# Fitting a minibinder to a helical patch on a putative monooxygenase

A proline, its nonpolar ring set beside a leucine, marks the site on our target, a putative monooxygenase from Thermomonosporaceae. Our binder has 72 residues and faces this site with its second and third helices. Every structure here is computed, and every verdict on binding comes from a prediction, never a measurement.

Target sequence: MVRTVLKMRVREGCEGAFEDAWAEAAPKIRAHAGLLGQSLLREKDQPRTYMIMADWETVAHLEAFENSPVRQALSASLTPLREAAQKTILDDVGAREPAAPHGRNAQS

Starting binder: SEREEVERLLRELRRELERMRREFPDPDLELSFEAFERMFLRMARRGTDPRVLAEIFREYVRFIREERRRGR

That proline is the target's P80, and the leucine is L81. Mutations always belong to the binder. Each candidate is built from the running best and compared with it, and its mutations are dropped unless I say we keep them.

## 1. F36Y and E59Y

Binder F36 grazes target S77 and P80, while E59 rests against P80. With tyrosine at both positions, the candidate is predicted to bind far worse. No reliable arrangement of the complex emerges, so we cannot separate the two mutations.

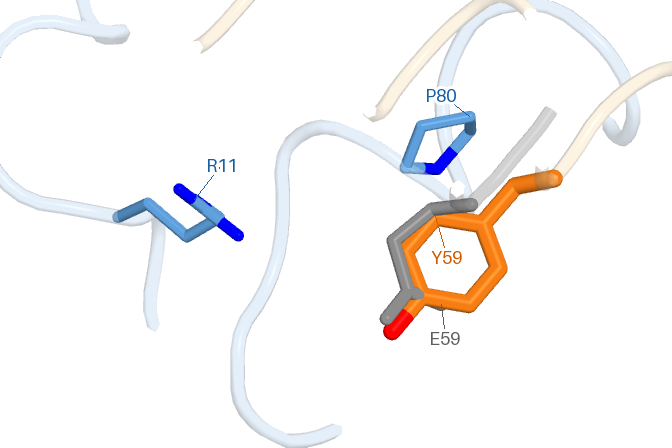
E59Y near target R11 and P80, with the old side chain gray, the new one orange and target residues blue. Dashes in these pictures mark polar contacts in a single prediction; the text counts only contacts that most of the models share.

## 2. M43R and I64E

Binder M43 lies against target A17 and L81, and I64 just reaches A76. Predicted binding is far worse, and the binder's placement becomes uncertain. Both mutations put charge where a hydrophobic side chain stood, which may be costly beside these nonpolar residues.

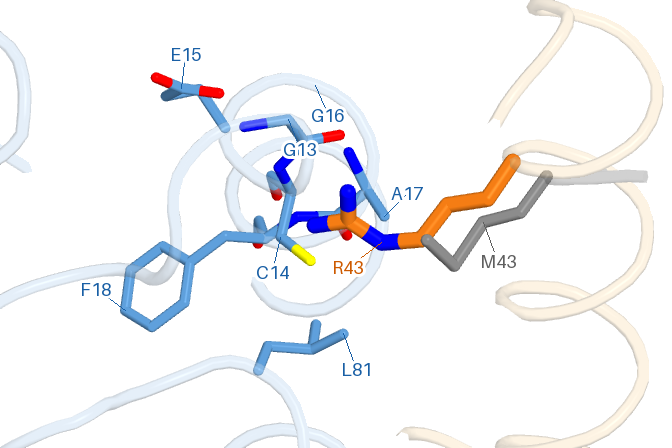
M43R, laid onto the earlier design's pose, with target G13 through F18 and L81.

## 3. D28F and F36L

Binder D28 sits against target P69, and F36 skims S77 and P80. This pair is predicted to bind far worse. Without a trustworthy model of the complex, contacts offer no explanation.

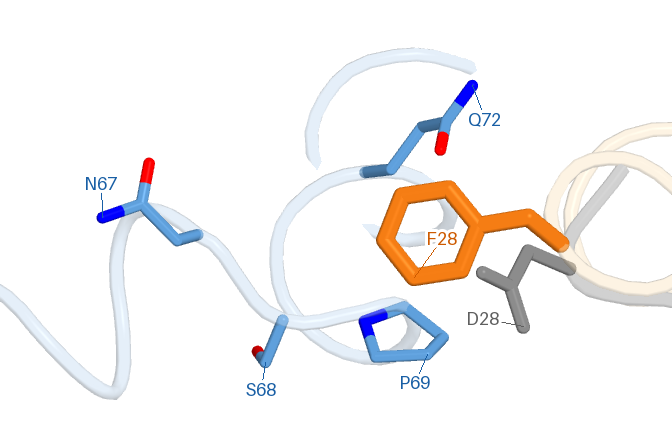
D28F with target N67, S68, P69 and Q72.

## 4. A35S and I56F

Binder A35 lightly touches target S77, and I56 nestles among C14, P80 and L81. The prediction is far worse binding, with no dependable docking. Phenylalanine may be too bulky for that spot, although the serine could also contribute.

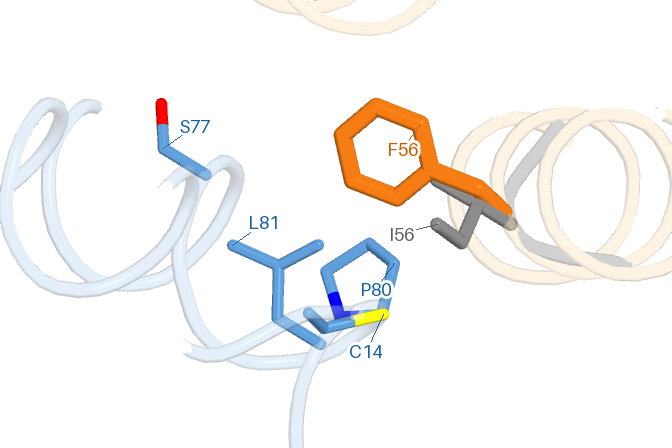
I56F, laid onto the earlier design's pose, with target C14, S77, P80 and L81.

## 5. F63E

Binder F63 covers target S75, A76 and T79. Glutamate here is predicted to bind far worse. It makes no lasting target contact, and binder D28 and E59 lose theirs, despite gains at A35 and R42. A negative charge is probably a poor substitute for a ring covering this small-residue surface.

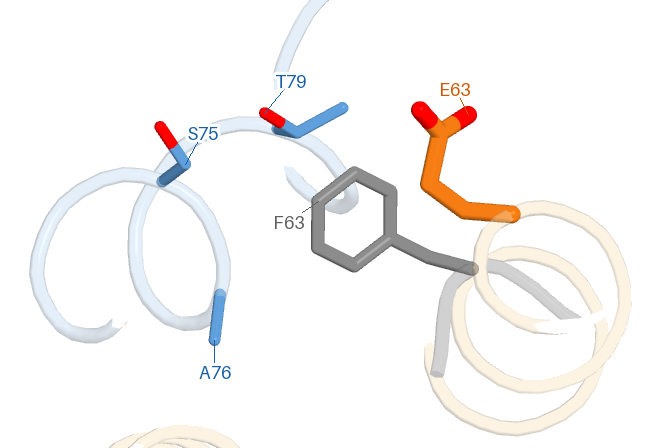
F63E with target S75, A76 and T79.

## 6. R42K and V52M

Binder R42 leans on target D20, and V52 brushes C14. Predicted binding stays about the same. The lysine only grazes D20, and the methionine makes glancing contact with target R11, E12 and C14. Preserving the positive charge may explain why the lysine is tolerated.

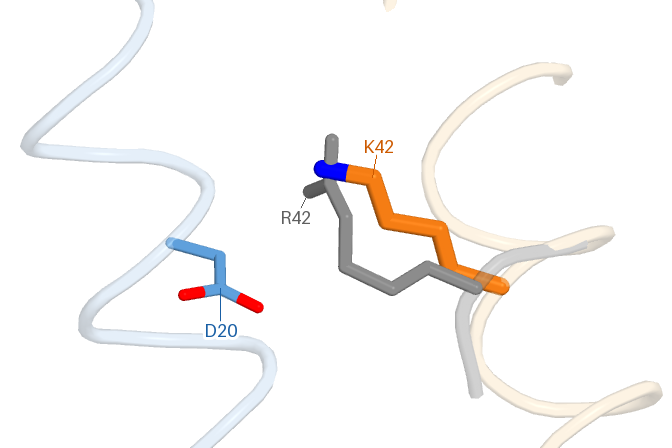
R42K with target D20.

## 7. R38F and F63N

Binder R38 forms a salt bridge with target E24, close to the like-charged K28, while F63 covers S75, A76 and T79. The candidate is predicted to bind far worse and finds no convincing position. Losing the salt bridge, the ring at position 63, or both could be responsible.

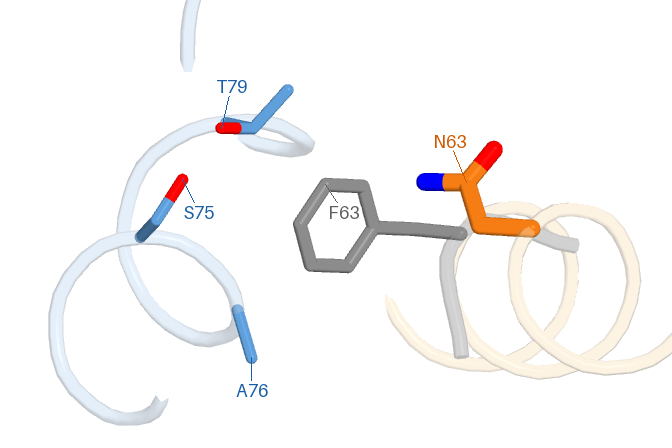
F63N with target S75, A76 and T79.

## 8. M43V and Y60P

Binder M43 contacts target A17 and L81, and Y60 lies across A76 and P80. Here the model predicts worse binding. Valine hardly reaches the methionine's partners, proline holds no stable target contact, and binder I56 loses L81, though new contacts appear elsewhere. Shorter side chains probably leave gaps, and proline may also distort the helix.

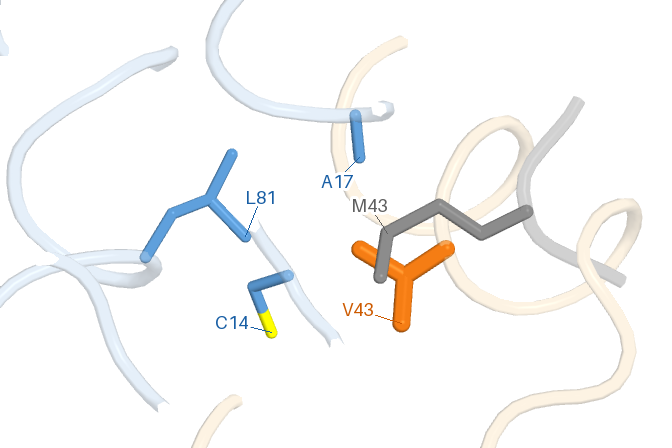
M43V with target C14, A17 and L81.

## 9. S32F and E59R

Binder S32 sits against target A73, and E59 against P80. Together, the mutations are predicted to bind far worse, leaving the complex poorly defined. A large ring may not fit where serine meets the target helix, but this pair alone cannot establish that.

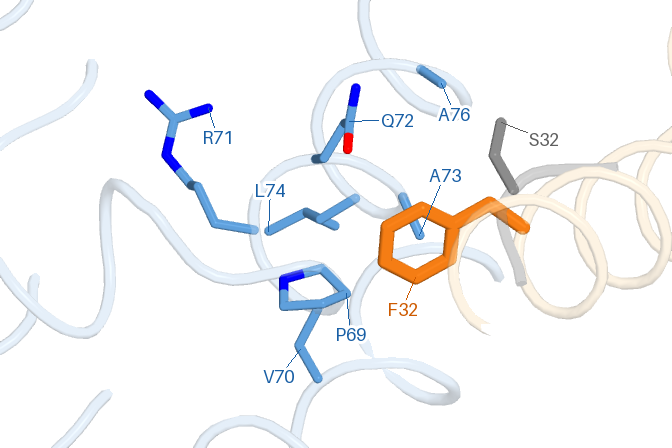
S32F, laid onto the earlier design's pose, with target P69 through L74 and A76.

## 10. F63L and E67L

Binder F63 spans target S75, A76 and T79, while E67 has no consistent partner on the target. The prediction is essentially unchanged. Binder L63 contacts A76, T79 and P80, and L67 reaches Q72. Binder S32 gains a hydrogen bond to the A73 backbone, while L31 loses P69. Leucine seems an adequate cover at position 63, at least in this pairing.

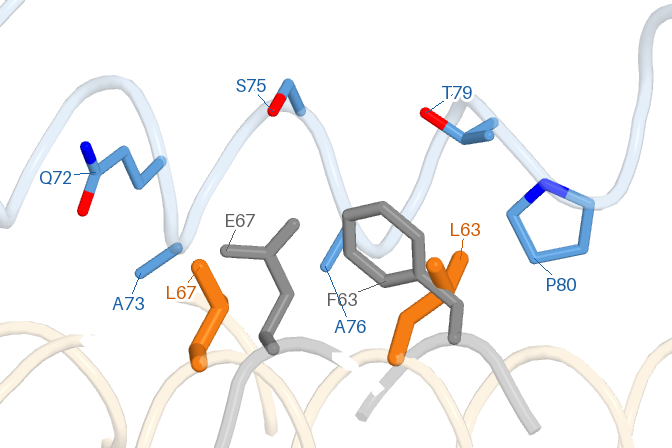
F63L and E67L with target Q72, A73, S75, A76, T79 and P80.

## 11. E59R and R68E

Binder E59 rests on target P80, and R68 makes no persistent target contact. This candidate is predicted to bind better, so we keep both mutations in a new running best.

Binder R59 still meets P80, and E68 remains off the target. The contacts do not explain the gain: R59 approaches the like-charged target R11, and binder E55 loses its salt bridge to R11. Neither mutation can take sole credit, but seeing E59R accommodated here makes S32F the likelier problem in candidate 9.

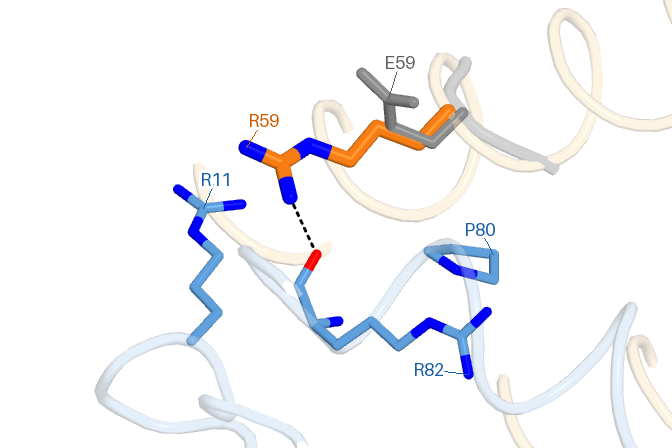
E59R with target R11, P80 and R82.

## 12. S32P and R42Y

Binder S32 touches target A73, and R42 touches D20. Far worse binding is predicted, with no credible placement. Proline could disrupt the second helix, and tyrosine removes a positive charge beside an acidic residue.

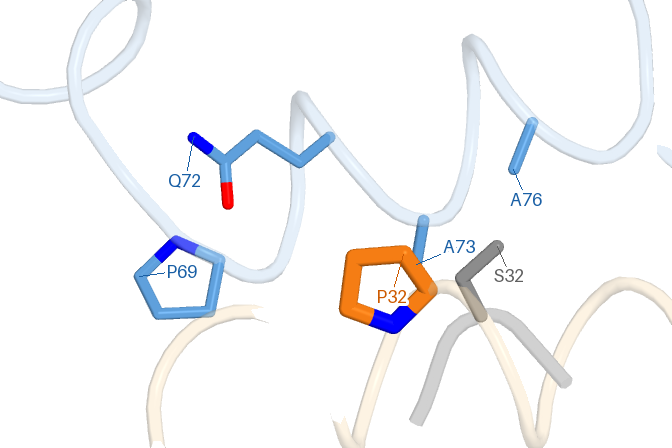
S32P with target P69, Q72, A73 and A76.

## 13. R42L

Binder R42, against target D20, now changes alone. The leucine version is predicted to bind far worse. It still contacts D20, but binder M43 loses target L81. Given the lysine and tyrosine candidates, I infer that positive charge near target D20 and E24 matters more than contact alone.

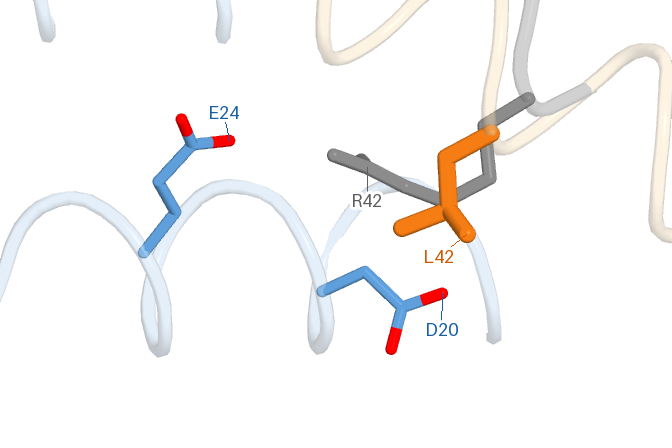
R42L with target D20 and E24.

## 14. R59F

Binder R59 lies on target P80, near R11. Phenylalanine makes predicted binding far worse. It reaches target T79 and P80, and binder E55 regains its salt bridge to R11, but binder Y60 loses P80. The ring may displace its neighbor. A preference for flexible, polar side chains would also fit the tyrosine result in candidate 1.

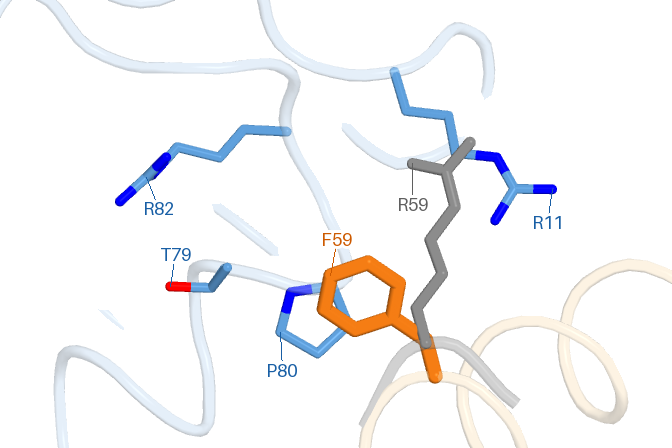
R59F with target R11, T79, P80 and R82.

## 15. V52L

Binder V52 only brushes target C14. With leucine, the design is predicted to bind better, and we keep it as the running best. L52 settles against target G13 and C14, although binder R42 loses contact with D20. Leucine probably combines enough reach with a suitable shape, since the long, unbranched methionine in candidate 6 only skimmed this area.

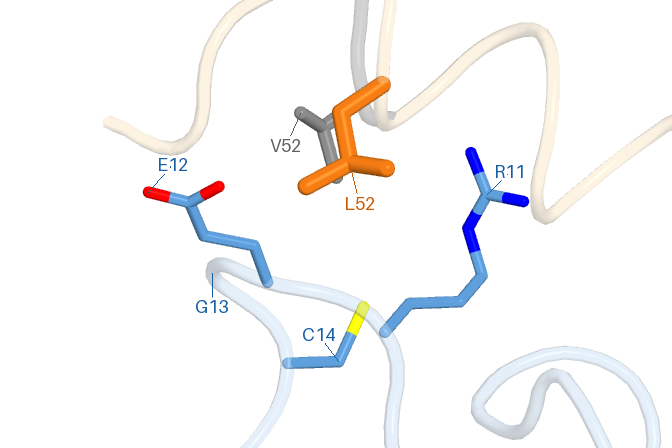
V52L with target R11, E12, G13 and C14.

## 16. M39V

Binder M39 reaches target S77 and L81. We get worse predicted binding from valine. It contacts target A21 instead, while binder R42 returns to D20. Valine is probably too short to fill the space beside L81.

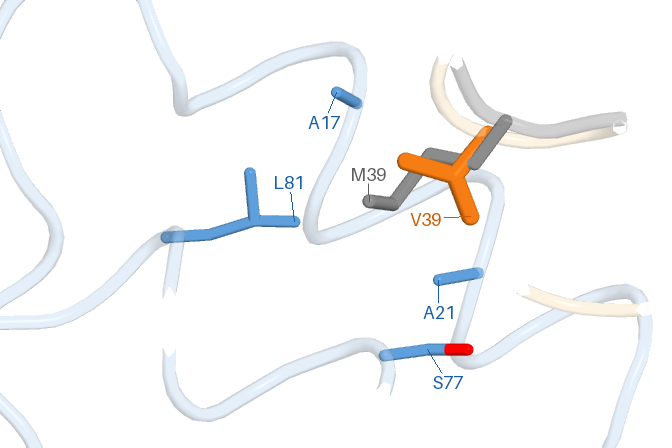
M39V with target A17, A21, S77 and L81.

## 17. R46K and F63H

Binder R46 forms a salt bridge with target D20, and F63 covers S75, A76 and T79. The candidate is predicted to bind about as well as the running best. Lysine preserves the salt bridge, and histidine retains A76 and T79. Its flat ring may supply coverage that glutamate and asparagine cannot.

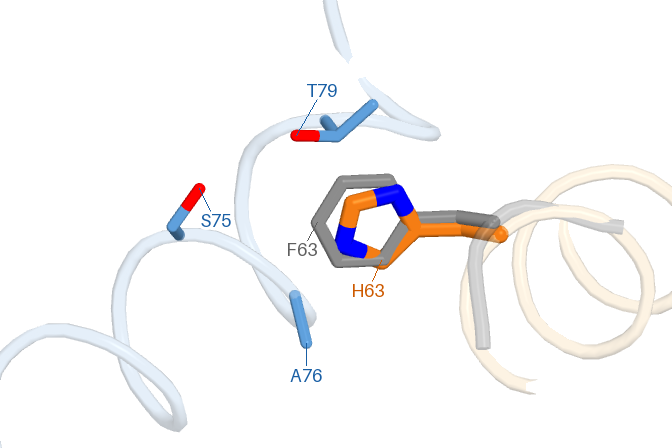
F63H with target S75, A76 and T79.

## 18. F36Y and I56L

Binder F36 grazes target S77 and P80, and I56 sits among C14, P80 and L81. The pair is predicted to bind worse. Y36 skims only S77, while L56 keeps the isoleucine's partners. Binder L52 loses target G13, but R46 gains G16 and R59 hydrogen-bonds to the backbone of T79 and P80. These mixed changes do not clearly explain the decline.

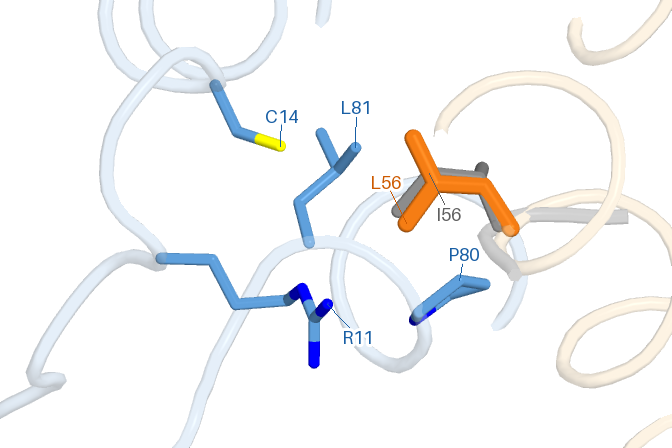
I56L with target R11, C14, P80 and L81.

## What this target wants

The overall best is candidate 15, carrying V52L, E59R and R68E. It is predicted to bind far better than the starting design, with a confidently modelled interface.

Final binder: SEREEVERLLRELRRELERMRREFPDPDLELSFEAFERMFLRMARRGTDPRLLAEIFRRYVRFIREEERRGR

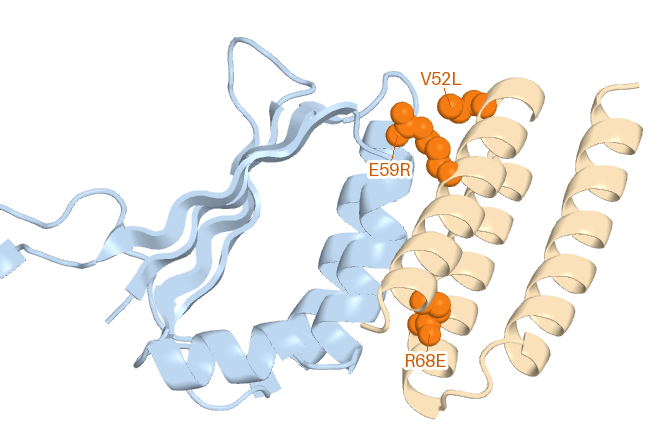
The final complex, with the target pale blue, the binder pale orange and side chains that differ from the start as orange spheres.

The predictions favor a hydrophobic center around target P80 and L81. Binder M39 and M43 provide reach, I56 fits among C14, P80 and L81, and Y60 covers A76 and P80. Leucine at binder position 52 extends this surface to target G13 and C14. Position 63 suits phenylalanine over target A76 and T79, with leucine and histidine tolerated in paired changes.

Around that center, they favor positive side chains at binder positions 38, 42 and 46, facing target D20 and E24, with lysine apparently acceptable at the latter two positions. Arginine at 59, adopted together with E68, lies on target P80 and hydrogen-bonds to the R82 backbone in the final model. Binder D28, L31 and a small S32 hold the edge near target P69 and A73.

The clearest things to avoid are valine at 39, leucine at 42, phenylalanine at 59 and glutamate at 63, each predicted to weaken binding by itself. Paired mutations also caution, less directly, against helix prolines, bulky rings at 32 or 56, charge or shortening at 43, and replacing F36.